Engineer: The target is a carboxypeptidase regulatory-like domain-containing protein from Sphingobacteriaceae.

Target sequence: MIGIGAVLHEEISDYYIIPEIPFLLEERIEENIRHTELELLVTDSETGRAISNAMISLDSINRTAVCDDHGKVIIKEVITGDLILDVIVWGYKASSTEVFLSAWDRNTRHIKMIRNC

Starting minibinder: QRSRREIRLMMRMFKRFLKQHYGIDVDDEGKSALELLEELEEAFEESDMSESTAQYYMNFAKELKEEAKELEEEQ

This is the structural model for those sequences.
């Protein structure tokens, strides 16, 4: 939802008519409704330390990822909407949470893993 | 200690992860931990997986199979 601001610097004559906002919003909505990014941070719930190599799955859309050495991963081109986010890590209880991914918001999630004693 | 339901869920999640992320098919039914680990080791050597990553997944699989066996023996 951008670009309109850059185009709206109207020094104006009638020749500088900005495209209708409804049309621009419609095209951006259609594109963003399809895909977004999901940024994850995975940490130990007791210590707050990052967990590397956490195995990430968005099973309903057949997507996977692995956290880096900082406990982070960015999953690009993820369909928007309600998804189940599965996280498994050696030594921790499985985490399975519902997440809603929006085309218009920054989708950042912090997953705090509970040790399997 | 994990419950039986959690162990089954984690093994399912692990098997799907390996298939989706690395293209590795895992069939753990009817196999001992040793049999599964031998098959995983061969599959991991054929992949682009680093040795440390492979060992991490091997340890994960071993733990799940051992925990499952312990729960079966408690019945």
């Amino acid at each position: 939802m951008i670009g309109i601001g850059a185009v709206l610097h109207e020094e104006i004559s009638d020749y500088y008519i900005i495209p209708e906002i409804p049309f621009l919003l419609e095209e951006r909505i259609e594109e963003n409704i399809r895909h977004t990014e999901l940024e994850l941070l995975v940490t130990d719930s007791e210590t707050g330390r990052a967990i590397s190599n956490a195995m990430i799955s968005l099973d309903s859309i057949n997507r996977t990822a692995v956290c880096d050495d900082h406990g982070k991963v960015i999953i690009k081109e993820v369909i928007t909407g309600d998804l189940i986010l599965d996280v498994i890590v050696w030594g921790y209880k499985a985490s399975s949470t519902e997440v809603f991914l929006s085309a218009w918001d920054r989708n950042t999630r912090h997953i705090k893993m509970i040790r399997n004693c | 200690q994990r419950s039986r339901r959690e162990i089954r869920l984690m093994m399912r999640m692990f098997k799907r992860f390996l298939k989706q992320h690395y293209g590795i098919d895992v069939d753990d039914e009817g196999k001992s931990a040793l049999e599964l680990l031998e098959e995983l080791e061969e599959a991991f050597e054929e992949s682009d997986m680093s040795e440390s990553t492979a060992q991490y997944y091997m340890n994960f699989a071993k733990e799940l199979k051992e925990e499952a066996k312990e729960l079966e023996e408690e019945q």

All structures and effects of edits here are computed predictions, not measurements.

The first step is Q1L+Q20R+N59V+F60W. On the target, Q1 grazes N116, Q20 meets N62 and T64, N59 touches W90, and F60 nestles against M55, I88, V89 and W90. Does the variant bind worse than the start?

Analyst: Yes, far worse in prediction, with no reliable placement. Tryptophan may crowd F60's hydrophobic site, but no edit is isolated. The start remains the working design.

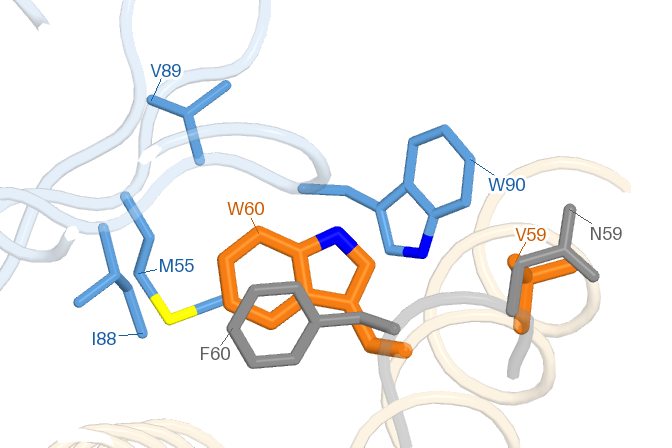
F60W and N59V by target M55, I88, V89 and W90, with old side chains gray, new ones orange and target residues blue. These views use one predicted model apiece and draw its polar contacts as dashes; the text follows the consensus of the predictions, so the two can differ.

Engineer: Is binding impaired by F17M+Y57H+F60S+E67D? Binder F17 covers target M55, T64 and V66, Y57 and F60 also meet M55, and E67 brushes target N116.

Analyst: Yes, predicted binding is severely impaired. No dependable pose emerges, perhaps because three aromatic contacts around M55 change together.

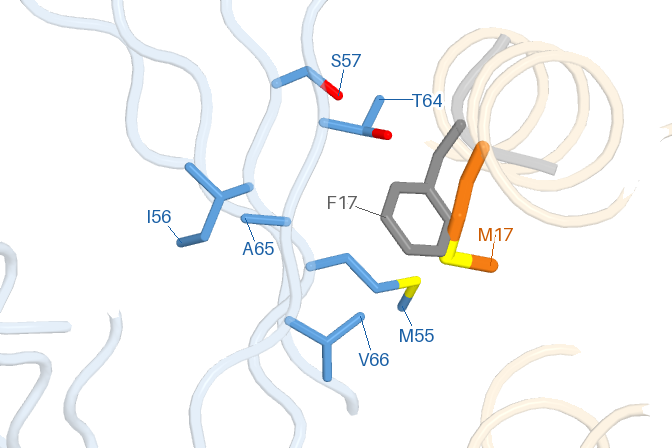
F17M, overlaid on the earlier pose, near target M55, T64 and V66.

Engineer: Does R2Q strengthen, weaken or preserve binding? This loop arginine hydrogen-bonds to the target's Y92 backbone and touches N116.

Analyst: It weakens it greatly, by this estimate. Q2 makes no lasting contact, and binder E63 loses its hydrogen bond to target W90. Glutamine may be too short to anchor the loop.

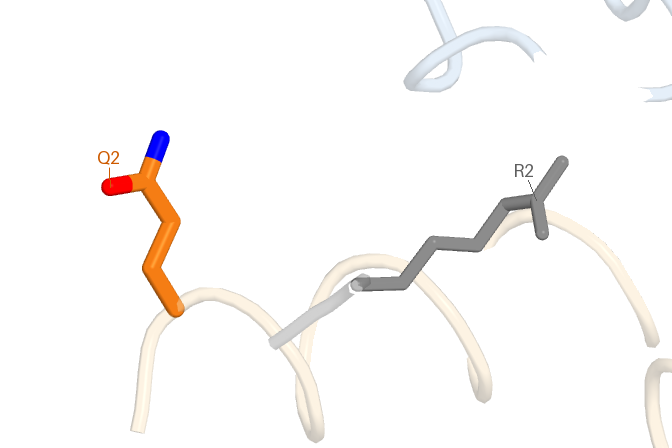
R2Q, with the old binder overlaid on the new pose.

Engineer: F17L replaces the first-helix ring lying on target M55, T64 and V66. Does it bind less or more avidly?

Analyst: Much less avidly, as modelled. L17 keeps M55 and V66 but loses T64, and contacts shift elsewhere, suggesting the helix sits differently.

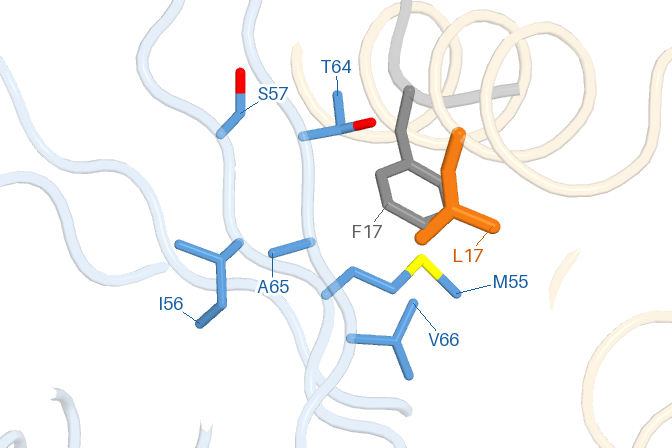
F17L beside target M55, T64 and V66.

Engineer: Is Y57K bad news for binding? This third-helix tyrosine rests on target M55.

Analyst: Yes, predicted binding suffers badly, and the placement becomes uncertain. A charged, flexible lysine probably covers methionine less well than a ring does.

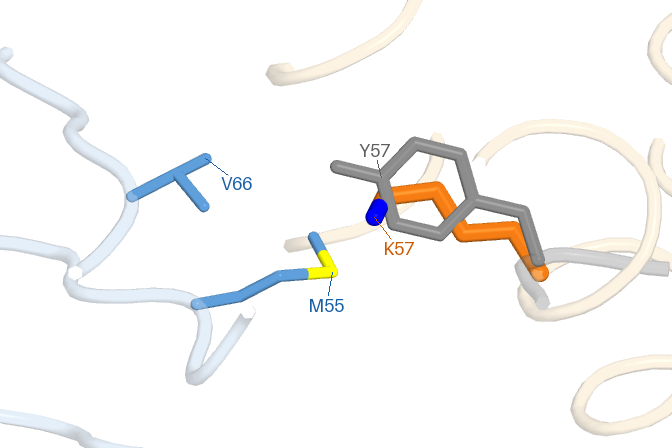
Y57K near target M55 and V66.

Engineer: Is R16Y+H21T+Y56L+F60E worse than the working design? Binder R16 pairs with target D59, H21 hydrogen-bonds to target T64, Y56 to the target's W90 backbone, and F60 covers the hydrophobic patch.

Analyst: Yes, it is computed to be far worse, without a trustworthy pose. Burying glutamate in that patch is plausibly costly, though the other edits may contribute.

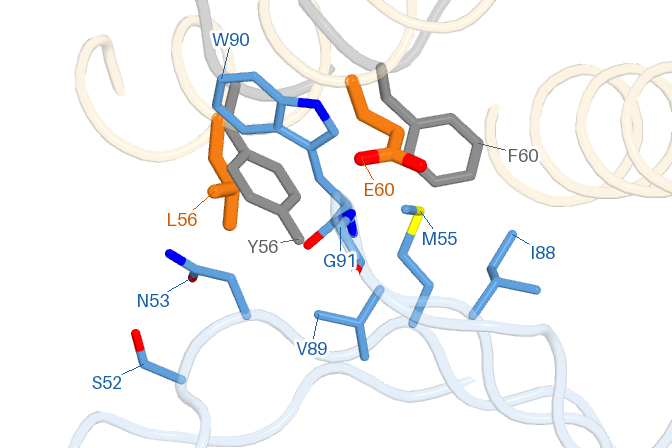
F60E and Y56L, overlaid on the earlier pose, near target N53, M55, I88 and W90.

Engineer: Does E6D+Q20R impair binding? Binder E6 skims target K93, and Q20 lies against target N62 and T64.

Analyst: Yes, it is predicted to. R20 keeps those contacts and adds a hydrogen bond to the N62 backbone, while D6 has no stable partner. The contacts don't explain the decline.

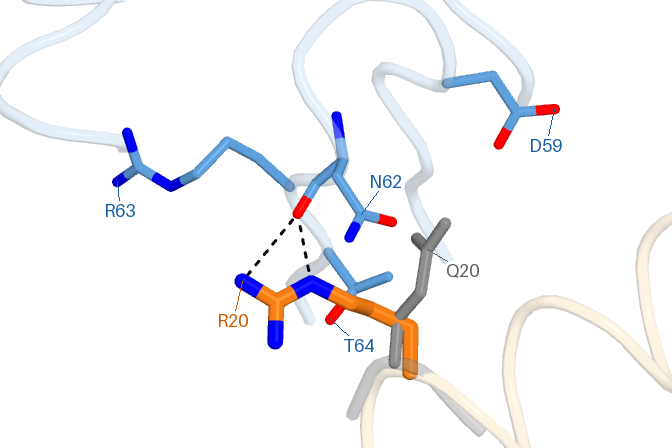
Q20R near target N62 and T64.

Engineer: What is your estimate for F60L+E63R? Both original residues touch target W90, and E63 hydrogen-bonds to it.

Analyst: Binding weakens sharply, by this estimate, and no clear pose remains. Arginine cannot accept that hydrogen bond, and leucine offers less surface; either could matter.

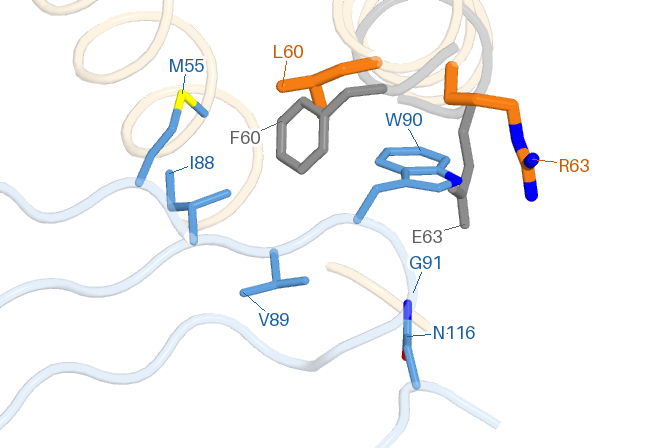
F60L and E63R around target I88 and W90.

Engineer: Does M13S+R16M+E63D+E67L bind less or more avidly? On the target, M13 touches D86, I88 and A94, R16 pairs with D59, E63 bonds to W90, and E67 grazes N116.

Analyst: Far less avidly, in the model. S13 retains only I88, and M16 touches D59, N62 and T64 without a salt bridge, though binder R12 gains one to D59. D63 keeps its bond, and L67 makes no lasting contact. Reduced hydrophobic cover may contribute.

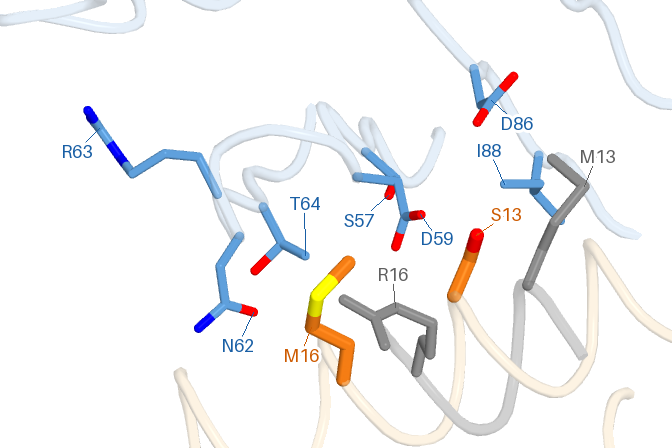
R16M and M13S near target D59, D86 and I88.

Engineer: Is F60V+E63F bad news? It replaces the ring and the hydrogen-bonding acid beside target W90.

Analyst: Yes, expected binding drops steeply, with no settled pose. Valine may underfill the site, and phenylalanine cannot supply the acid's bond.

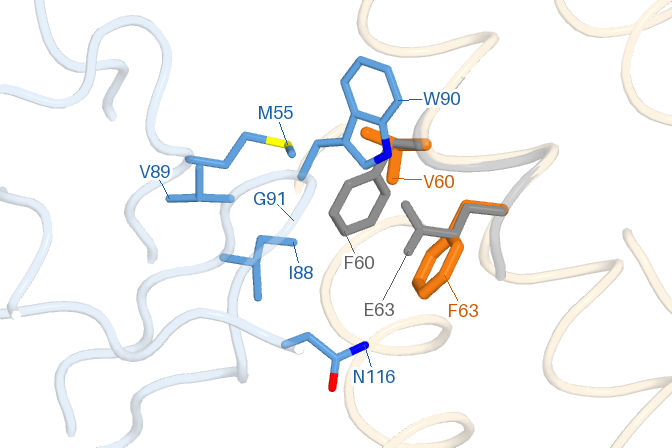
F60V and E63F, overlaid on the earlier pose, near target I88 and W90.

Engineer: F60Y adds a hydroxyl to the ring on target M55, I88, V89 and W90. Is that worse?

Analyst: Yes, worse in prediction. Y60 touches the same residues, so contacts give no explanation; the hydroxyl may be awkward to bury.

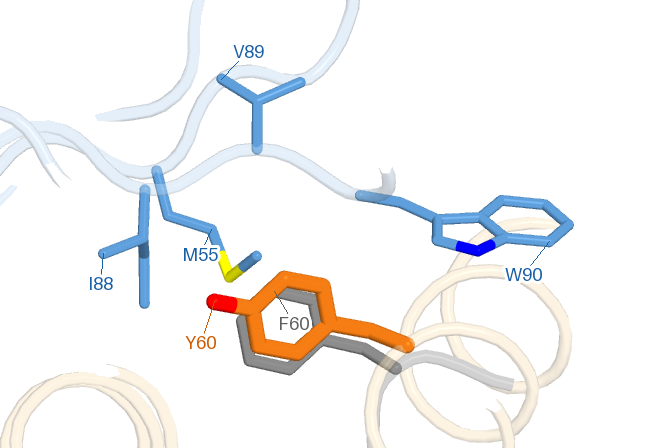
F60Y against target M55, I88, V89 and W90.

Engineer: Is binding impaired by Q20K+Y57T+F60Q+E63S? Binder Q20 meets target N62 and T64, while the others line the target's M55 and W90 patch.

Analyst: Yes, heavily, according to the prediction, which cannot place the binder reliably. Trading two rings for polar side chains probably strips away hydrophobic packing.

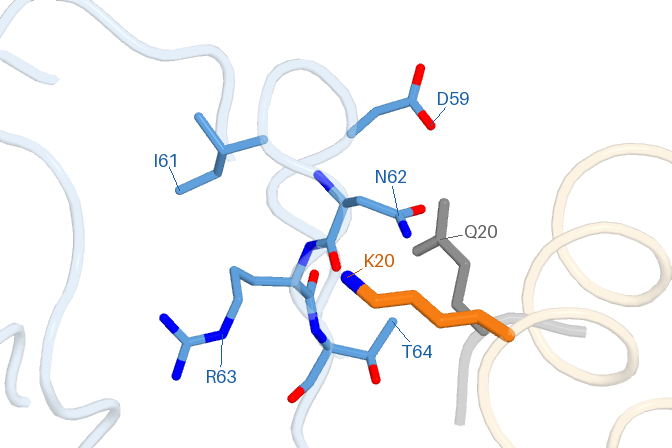
Q20K, overlaid on the earlier pose, near target N62 and T64.

Engineer: N59G removes a third-helix side chain that leans on target W90. Does it strengthen, weaken or preserve binding?

Analyst: It strengthens it, by this estimate. G59 only grazes W90, and binder F60 loses target V89. No new contact explains the gain, but W90 may have more room. N59G enters the working design.

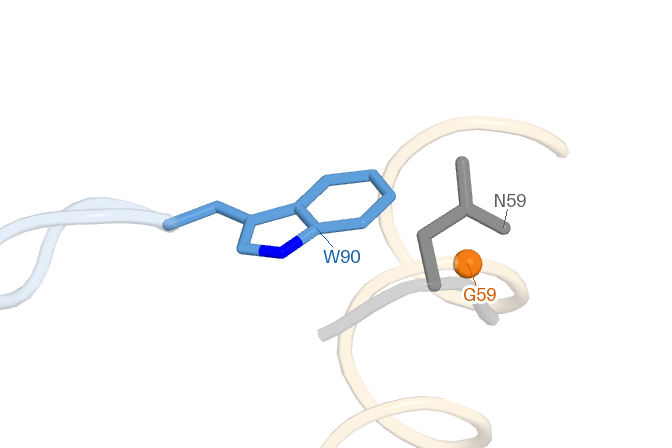
N59G beside target W90.

Engineer: Does T53R+F60M bind less or more avidly than that design? Binder T53 has no regular partner, and F60 now touches target M55 and W90.

Analyst: Much less avidly, as computed. R53 hydrogen-bonds to target N53 and M60 keeps both partners, but first-helix contacts rearrange. The bulky arginine might shift the binder, though neither edit is isolated.

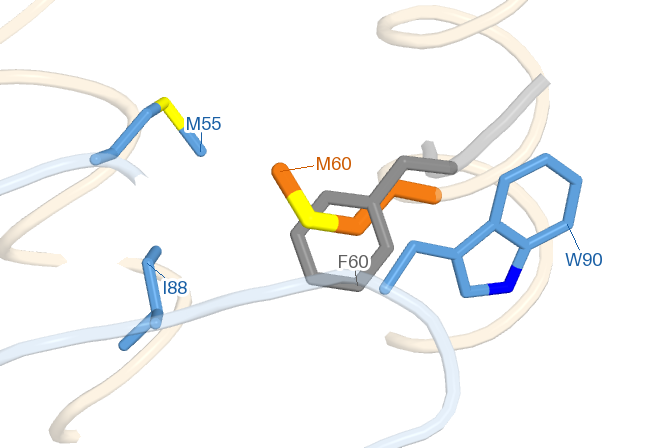
F60M near target M55, I88 and W90.

Engineer: Is Q20Y+H21L+G59W+E63W bad news? Binder Q20 hydrogen-bonds to target D59 and N62, H21 to target T64, and E63 to target W90, which G59 skims.

Analyst: Yes, modelled binding suffers greatly, leaving no credible pose. Lost hydrogen bonds and crowding around W90 are both plausible causes.

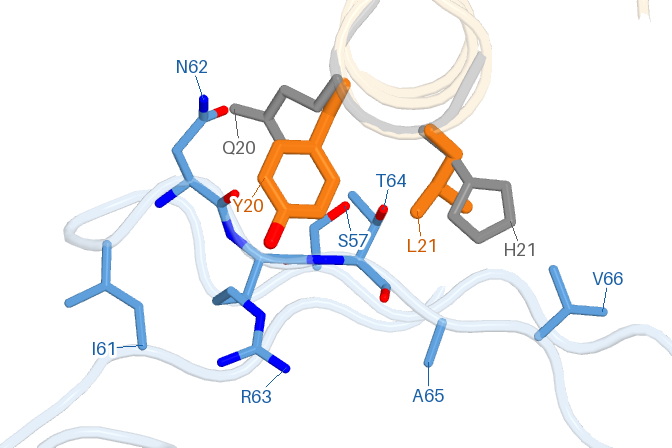
Q20Y and H21L, overlaid on the earlier pose, near target N62, T64 and V66.

Engineer: Is M13Q+F14L+F17N+E63D worse? On the target, M13 covers D86, I88 and A94, both phenylalanines touch M55, F17 also reaches T64 and V66, and E63 bonds to W90.

Analyst: No, predicted binding is comparable. L14 and N17 pack less, but Q13 hydrogen-bonds to target S57, D63 keeps its bond, and binder E6 gains one to the target's A94 backbone. Polar contacts may offset lost packing. The working design is unchanged.

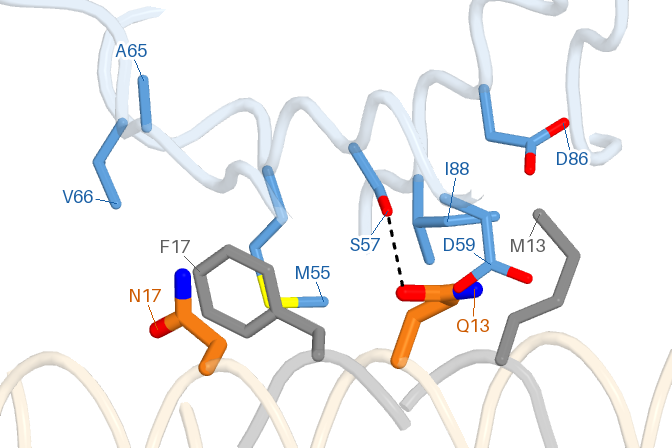
M13Q and F17N near target M55, S57 and I88.

Engineer: Does L9F+R16Q+F17V+F60M impair binding? Binder L9 lacks a stable contact, R16 forms salt bridges with target D59 and D86, and F17 and F60 flank target M55.

Analyst: Not at all; predicted binding is enhanced. On the target, F9 reaches D86 and A94, Q16 hydrogen-bonds to S57 and N62, V17 touches M55 and T64, and M60 meets I88 and W90. The new contacts may outweigh the two lost rings, but no single edit earns the credit. All four carry forward.

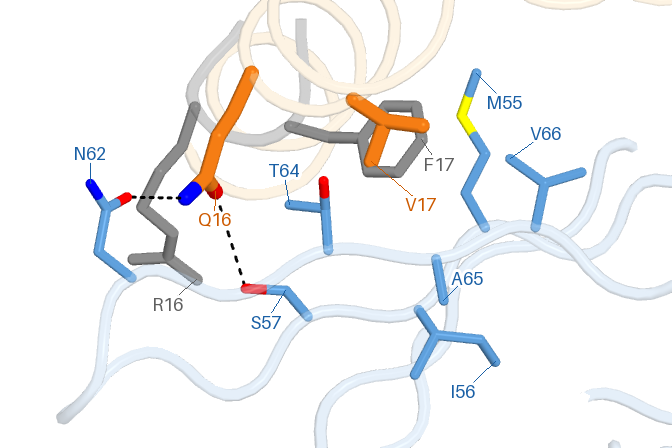
F17V and R16Q near target M55, S57, N62 and T64.

Engineer: What is your estimate for R2Y+M10N? Binder R2 holds the target's Y92 backbone and N116, and M10 lies on target I88 and A94.

Analyst: Binding strengthens, by this estimate. Y2 lies against target W90, G91, Y92 and N116, hydrogen-bonding to the G91 and Y92 backbones. N10 keeps I88, and binder L64 and E67 now reach W90. Tyrosine may anchor the loop better, though its effect is not isolated. Both edits are kept.

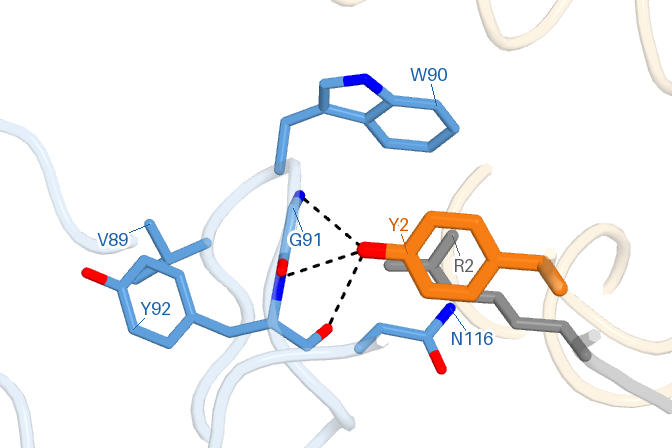
R2Y beside target W90, G91, Y92 and N116.

Engineer: Which design is best overall?

Analyst: The one carrying R2Y+L9F+M10N+R16Q+F17V+N59G+F60M. It is predicted to bind far better than the start, with a confidently modelled interface.

Final sequence: QYSRREIRFNMRMFKQVLKQHYGIDVDDEGKSALELLEELEEAFEESDMSESTAQYYMGMAKELKEEAKELEEEQ

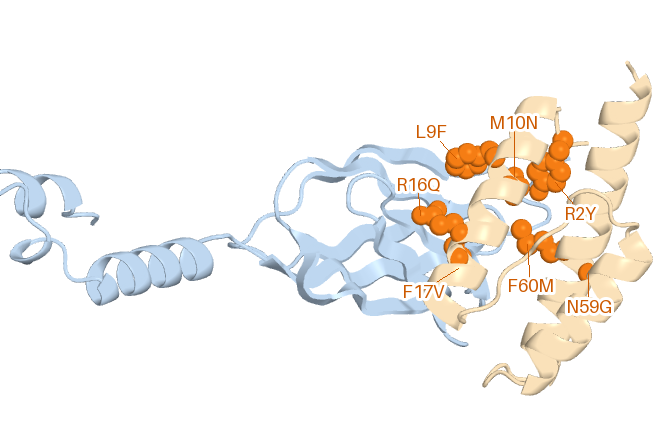
The final complex, with the target pale blue, the binder pale orange and side chains that differ from the start as orange spheres.

Engineer: What does this target want from a binder?

Analyst: The predictions favor hydrophobic cover over target M55, I88 and W90, supplied by binder F9, M13, F14, V17, Y56, Y57 and M60, with tiny glycine at 59 beside W90. They favor a residue at 2 that reaches the target's Y92 backbone, as tyrosine and arginine do. Glutamines at 16 and 20 suit the target's polar edge of S57, D59, N62 and T64.

As single edits, they disfavor glutamine at 2, leucine at 17, lysine at 57 and tyrosine at 60. Every variant with something other than phenylalanine or methionine at 60 fares worse, though most carry other edits too. Context matters: M60 and smaller residues at 17 each appear in both losses and gains, so they are best judged together with the edits that accompany them.